Side-chain replacements in a nanobody against a sulfurtransferase

The target is a sulfurtransferase from Sphingomonadaceae: MFGFSRKPAHRDVSPVELQALLREGTAIVVDVREPNEFAAGHIPGARNLPLSRFDPAALPDAGGKALILSCAGGKRSAMALDRCAASKSSVDTHLAGGFGAWTSAGLPVEK

The starting nanobody, numbered sequentially along its chain, is: QVQLVETGGGLVQPGGSLRLSCTASGYPFRLFPMNWVRQAPGKGLEWLSGISYNGEITYYVDSVKGRFTISRDNAKNTLYLQMNSLQPDDTAVYFCARGPLVPTRGLDFSYWGQGTQVTVSS

Co-folded model of the target and the binder:
């Protein structure tokens, strides 16, 4: 464990920050959980692109908006971001703590 | 509501220095690139400087390179412009503007501050 800071390859947003971006219309969410998890509840307006078949080329055109990845706790979305970096995609941001953190913050859920 | 508020303008003698601040609210400031733009009396908008979301990459128009320094403090939601060696042709209203999350060309910024007047005169 090193005692000095390193700049991460990934960027985090908090649930409150993500809600602010969504309200403003400056972000879209892509949820990389499996379809059954997504169907049980997801961030309003999110698109589903499961990590099990995740291809950065299949990500939707964000139209100048921030494209934010989300999963249950942050691990799968970090793996998806690694694939984005490997394919030279500019997508580098995910929801800190995933859908779990979103629901813990009491934020709206869509089914 | 996105708000950008510039402060720190004023009257300064040629060769002097000023530091402008731009305080942001209503959005996650740390996620967006930011820019300084000025408008001299009777002239159009001139882009001066830009800074990446995390402050690691900075850009300058040639006329201010070496004299102006852009910086940001994401913990305080504040953008800065340190202006040194000011000359009369630096007289303008200075605006901060939020850059897009995805790079685009031009001065097509969605949100601007109200501006702060800088006057360089003996």

All structures and binding outcomes here are computed predictions, not measurements.

1. Do R30H and L31A, both in CDR1, leave the binder's affinity intact? No, predicted affinity drops sharply, so the starting design remains the template, the best so far and the basis of the next step. Binder R30 forms a salt bridge with target E17 and hydrogen-bonds to the backbone of target D12, while binder L31 rests against target R11 and V13. The variant cannot be placed reliably, and either replacement could be responsible.

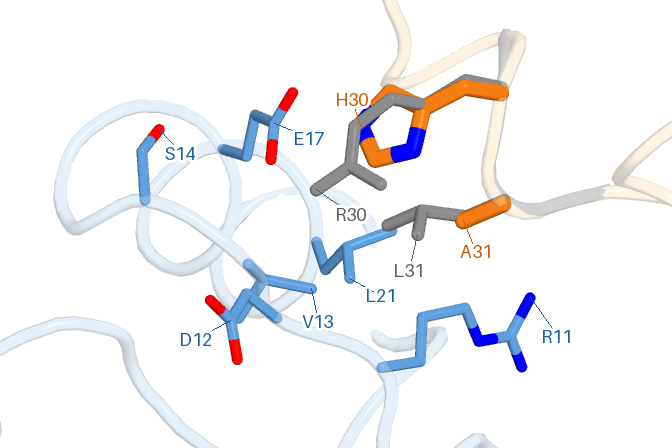
R30H and L31A are overlaid on the template's pose near target R11, D12 and E17, with old side chains gray, new ones orange and target residues blue. These views use one predicted model apiece and draw its polar contacts as dashes; the text counts only contacts that most of the models share.

2. Should the CDR1 pair G26Y and L31E be a priority to make? No, predicted binding falls, and no dependable pose emerges. Binder G26 has no lasting target contact. Glutamate at 31 may sit poorly beside the target's nonpolar V13, though this step cannot separate the two replacements.

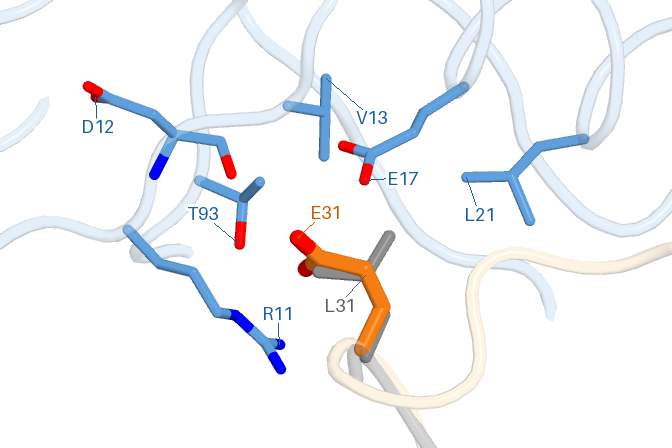
L31E is overlaid on the template's pose near target R11, V13 and E17.

3. Does the R98K variant, changed in CDR3, bind less or more avidly than the template? Far less avidly, by prediction. Binder R98 forms a salt bridge with E24 on a target helix. Lysine keeps the charge but yields no reliable pose, suggesting that arginine's reach or forked tip matters.

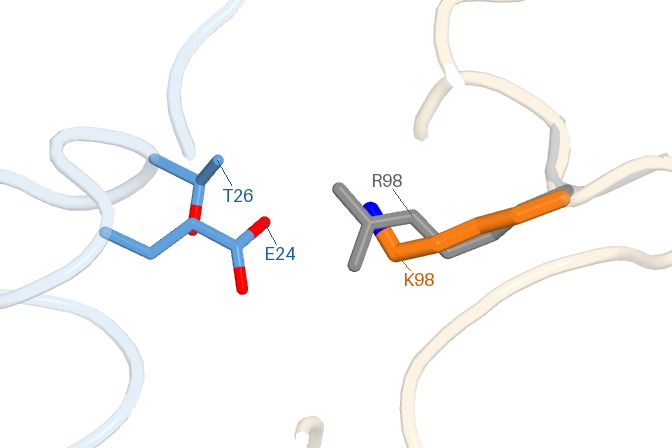
R98K is overlaid on the template's pose near target E24 and T26.

4. Is R98E better, worse or a tie? Much worse in the model, with no settled pose. An acid replaces the partner of target E24, probably turning attraction into repulsion.

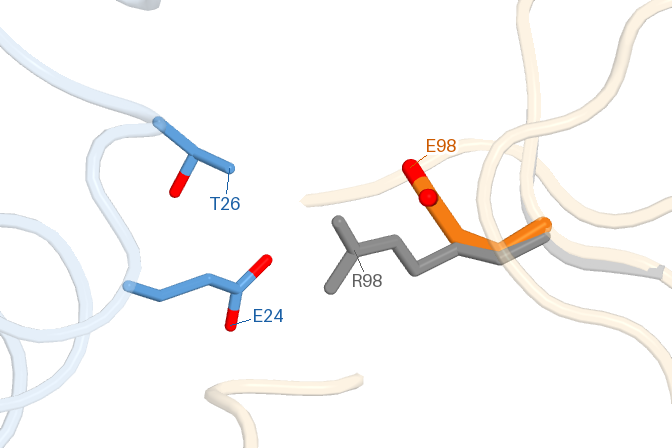
R98E is overlaid on the template's pose near target E24 and T26.

5. Do P28L, Y53W and D108N, one in each CDR, leave affinity unchanged? No, predicted affinity increases, and all three enter the template. Binder L28 keeps proline's contact with target E17 but loses target L21. The larger ring of binder W53 reaches target H10 as well as R11, while position 108 still has no steady contact. Elsewhere, binder L101 gains a backbone hydrogen bond to target R11 and packing against target L21, and binder V102 meets target A66. This step alone credits no single replacement.

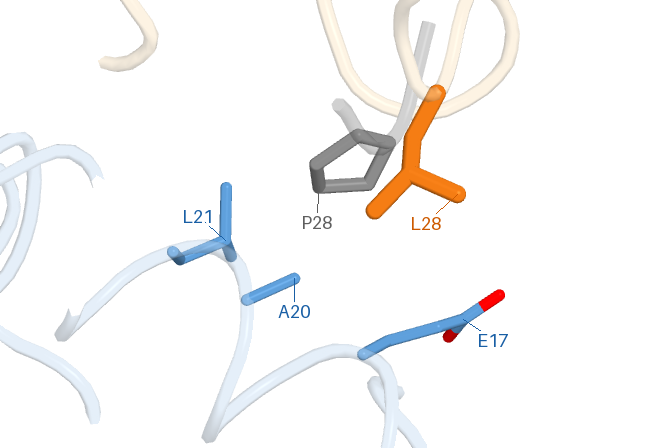
P28L is shown with target E17, A20 and L21.

6. Should L28H in CDR1 with L101D in CDR3 take priority? No, predicted binding falls steeply, and the pose is uncertain. Binder L28 touches target E17, and binder L101 lies against target L21, T26 and A66. A charge on that largely nonpolar patch is plausibly costly, but the histidine may contribute.

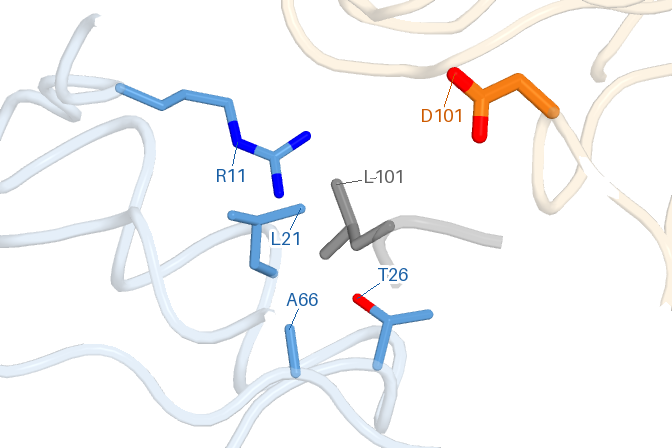
L101D is overlaid on the template's pose near target L21, T26 and A66.

7. Does the CDR3 variant carrying R98Y and L101W bind less or more avidly? Much less avidly, the model predicts, and it finds no trustworthy pose. Tyrosine cannot form the salt bridge to target E24, and tryptophan may crowd the space by target L21 and A66. Either could explain the loss.

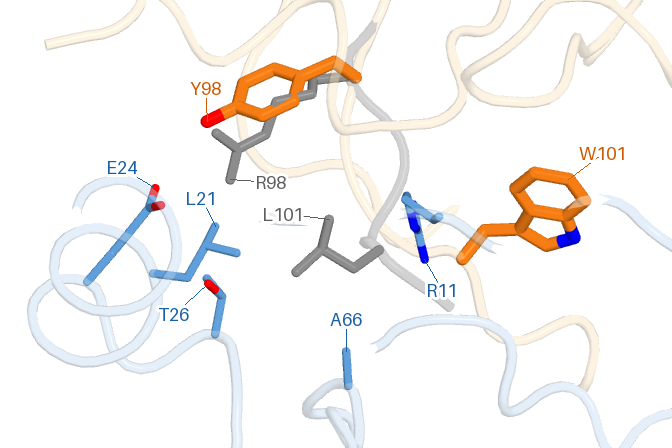
R98Y and L101W are overlaid on the template's pose near target L21, E24 and A66.

8. Is W53Y, in CDR2, better, worse or a tie? Far worse by prediction. Binder W53 lies against target H10 and R11, and the variant has no reliable pose, although tyrosine touches target R11 in the starting design. This lone reversal shows that tryptophan matters in this template, perhaps for its broader ring.

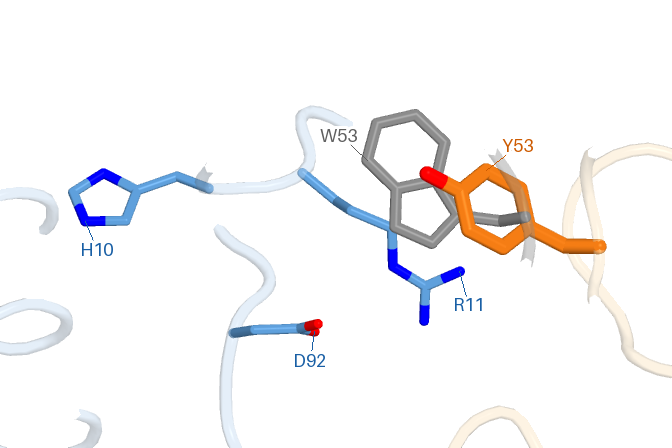
W53Y is shown with target H10, R11 and D92.

9. Do L28M and L31H in CDR1, with Y111I in CDR3, leave affinity intact? No, computed affinity drops heavily, and the binder's placement is unclear. In the template, binder L28 meets target E17, binder L31 sits against target R11, V13 and E17, and binder Y111 only grazes target E24. Losing the well-packed leucine at 31 is a likely but unproven cause.

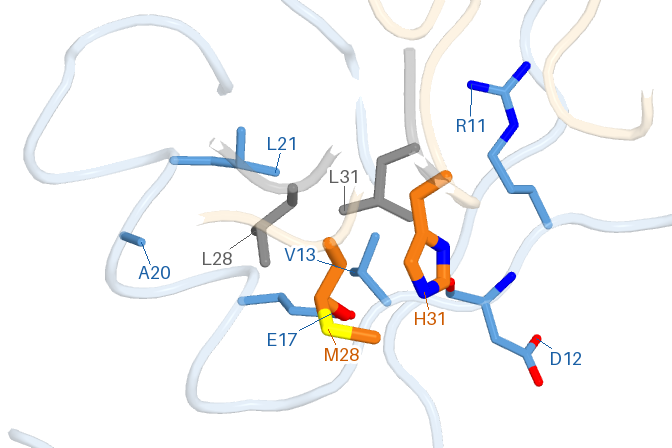
L31H and L28M are shown with target R11, V13, E17 and A20.

10. Is L101Y, in CDR3, worth prioritizing? No, predicted binding falls a long way. The tyrosine hydrogen-bonds to target R11 and T93, leans on target R11, K65 and A66, and pairs backbone to backbone with target G64. However, leucine's contacts with target L21 and T26 disappear, and binder V102 loses target A66. The new polar contacts apparently cannot make up for leucine's fit.

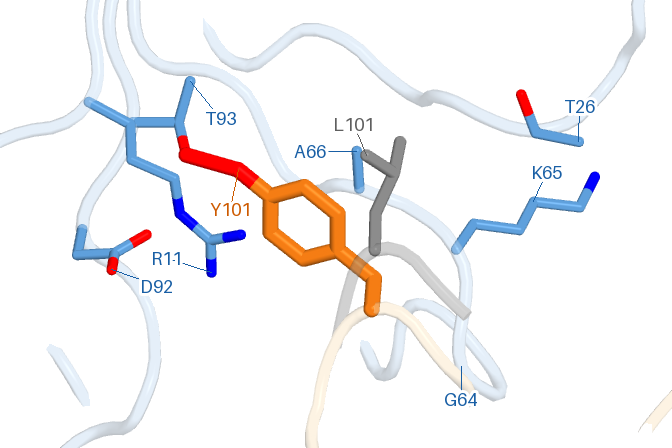
L101Y is shown with target R11, G64, K65, A66 and T93.

11. Does the V102M variant, changed in CDR3, bind less or more avidly? About equally avidly in the model, so the template keeps valine. Methionine retains the contact with target A66 and extends to target S90, without evident benefit.

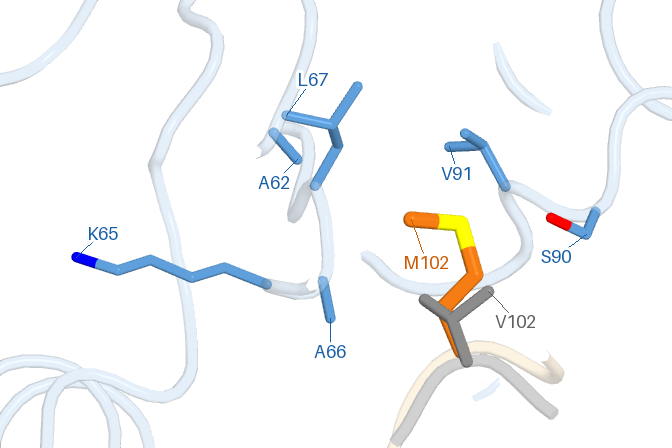
V102M is shown with target A66 and S90.

12. Does W53H count as better, worse or a tie? Far worse, as computed, with no dependable pose. Histidine's smaller, more polar ring probably cannot cover target H10 and R11 as tryptophan does.

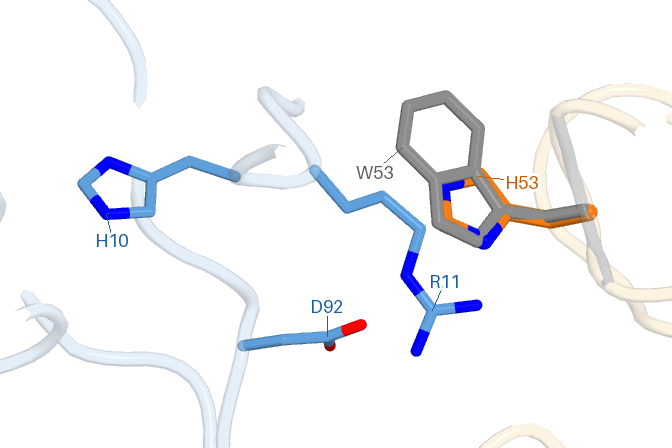
W53H is overlaid on the template's pose near target H10 and R11.

13. Does V102Y leave affinity unchanged? No, predicted affinity rises, and tyrosine joins the template. Where valine touches only target A66, the ring also lies against target L67, S90 and V91, and the residue hydrogen-bonds to target T93 and the backbone of target L67. Binder L101 loses target T26. A broad ring with a hydroxyl tip seems to suit this mix of nonpolar surface and polar groups.

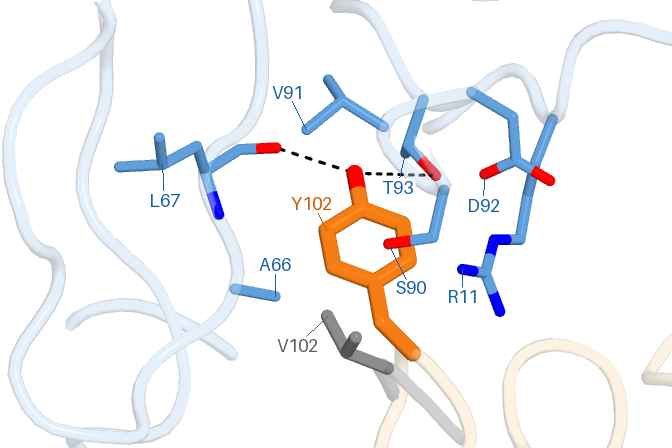
V102Y is shown with target A66, L67, S90, V91 and T93.

14. Should L28F in CDR1 with Y111H in CDR3 be prioritized? Yes, predicted binding rises, and both pass into the template. Binder F28 covers A20 as well as E17 on the target helix, and binder L31 gains target L21. Neither residue at binder position 111 makes a steady contact. The added packing points to phenylalanine, but neither replacement is tested alone.

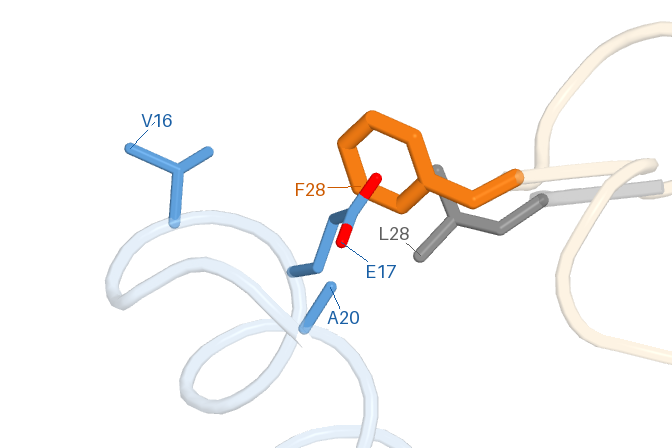
L28F is shown with target V16, E17 and A20.

15. Does the variant with L31R in CDR1 and W53Q in CDR2 bind less or more avidly? Far less avidly, by prediction, and its pose is unresolved. Both original residues rest on target R11, and the leucine also contacts target V13, E17 and L21. Arginine may repel target R11, while glutamine gives up the aromatic surface; their shares in the loss are unknown.

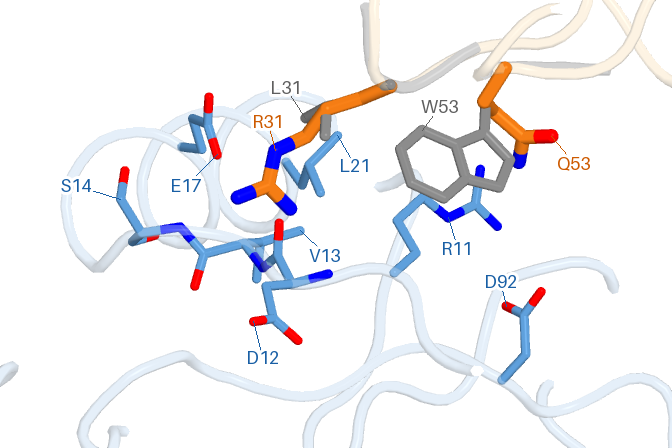
L31R and W53Q are overlaid on the template's pose near target R11, V13 and L21.

16. Is L101W alone better, worse or a tie? Much worse in the model, which cannot place it reliably. Binder L101 fits among target R11, L21 and A66, with its backbone hydrogen-bonded to that arginine. As with tyrosine, a bulky ring seems a poor match for this space.

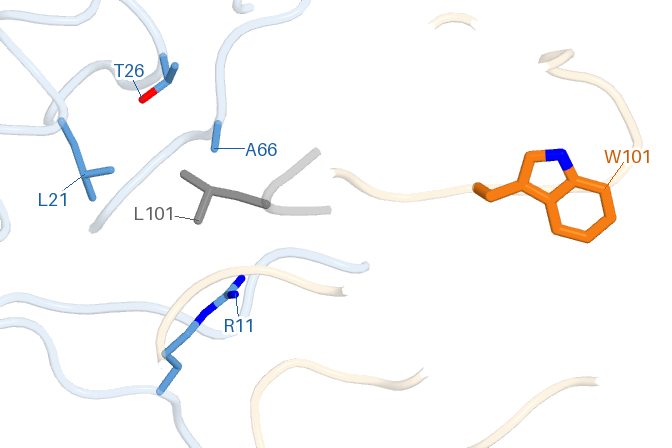
L101W is overlaid on the template's pose near target R11, L21 and A66.

17. Does Y102V leave affinity intact? No, predicted affinity drops. Valine keeps only target A66, giving up the packing against target L67, S90 and V91 and the hydrogen bonds to target T93 and the backbones of target L67 and D92. This agrees with step 13.

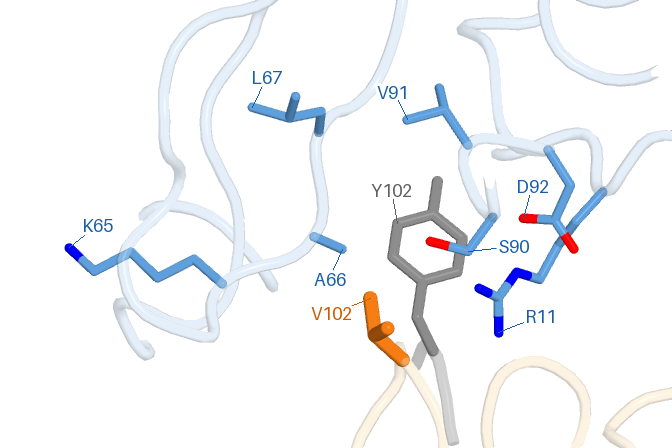
Y102V is shown with target A66, L67, S90, V91 and D92.

18. Does F32Y in CDR1, together with Y102V, deserve priority? No, predicted binding falls. Binder position 32 trades packing against target L21 for a hydrogen bond to target E24, which loses its salt bridge with binder R98. Binder F28 and L31 lose target A20 and L21 respectively, and valine again reaches only target A66. Since Y102V alone also does worse, the effect of F32Y is unclear.

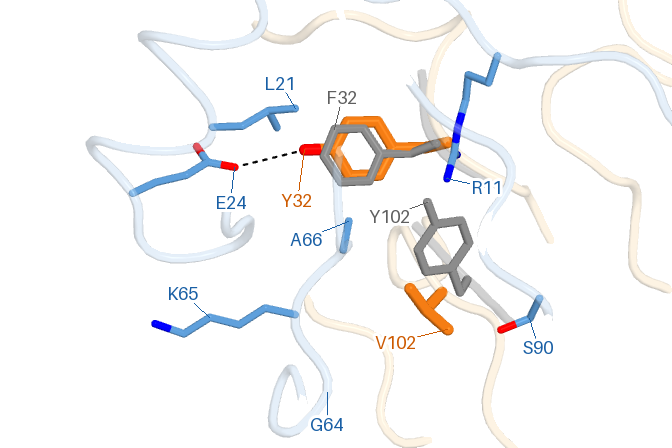
F32Y and Y102V are shown with target L21, E24, A66 and S90.

19. Does the variant with W53Y and Y102V bind less or more avidly than the template? Far less avidly, as modelled. Binder Y53 still touches target R11, and binder V102 keeps only target A66. Binder L31 loses its packing against target R11 and V13, while binder L101 gains target T26 but loses its backbone hydrogen bond to target R11. The drop exceeds that of Y102V alone, suggesting that tryptophan helps seat the other loops around target R11.

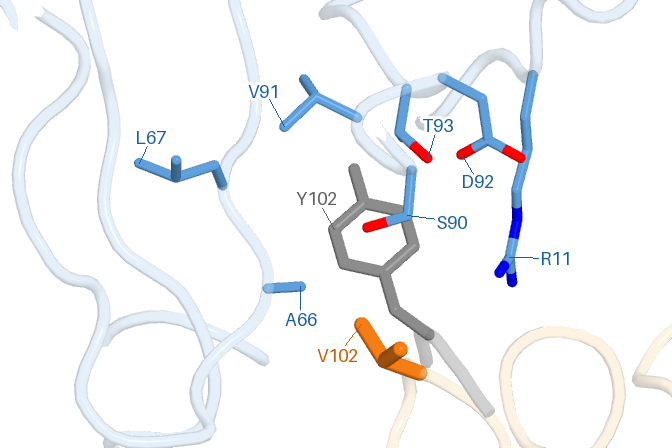
Y102V is shown with target R11, A66, L67 and T93.

The best design overall is the template from step 14, predicted to bind far better than the start. It carries P28F, Y53W, V102Y, D108N and Y111H, and its interface is modelled with confidence.

Its sequence is: QVQLVETGGGLVQPGGSLRLSCTASGYFFRLFPMNWVRQAPGKGLEWLSGISWNGEITYYVDSVKGRFTISRDNAKNTLYLQMNSLQPDDTAVYFCARGPLYPTRGLNFSHWGQGTQVTVSS

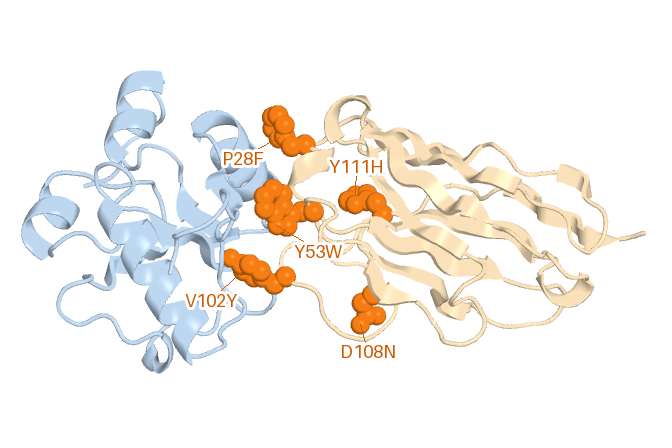
The whole final complex is shown with the target pale blue, the binder pale orange and the side chains that differ from the start as orange spheres.

The predictions favor a binder that surrounds target R11 with leucines at 31 and 101 and tryptophan at 53. Both leucines hydrogen-bond to that arginine through their backbones and lay their side chains against target L21. Along the target helix, the favored design pairs binder R30 with target E17 and binder R98 with target E24, and adds packing from phenylalanines at 28 and 32, though positions 28, 30 and 32 are never changed alone. At binder position 102, tyrosine is preferred, combining packing and hydrogen bonds around target L67 and T93. Binder positions 108 and 111 make no steady contact in this design.

The predictions disfavor lysine or glutamate at 98, smaller rings at 53 and bulky rings at 101. Variants with a small, polar or charged residue at 31, or an acid at 101, also fare poorly, although each carries other replacements. Extra contacts seem most useful when the existing fit around target R11, L21 and E24 is preserved.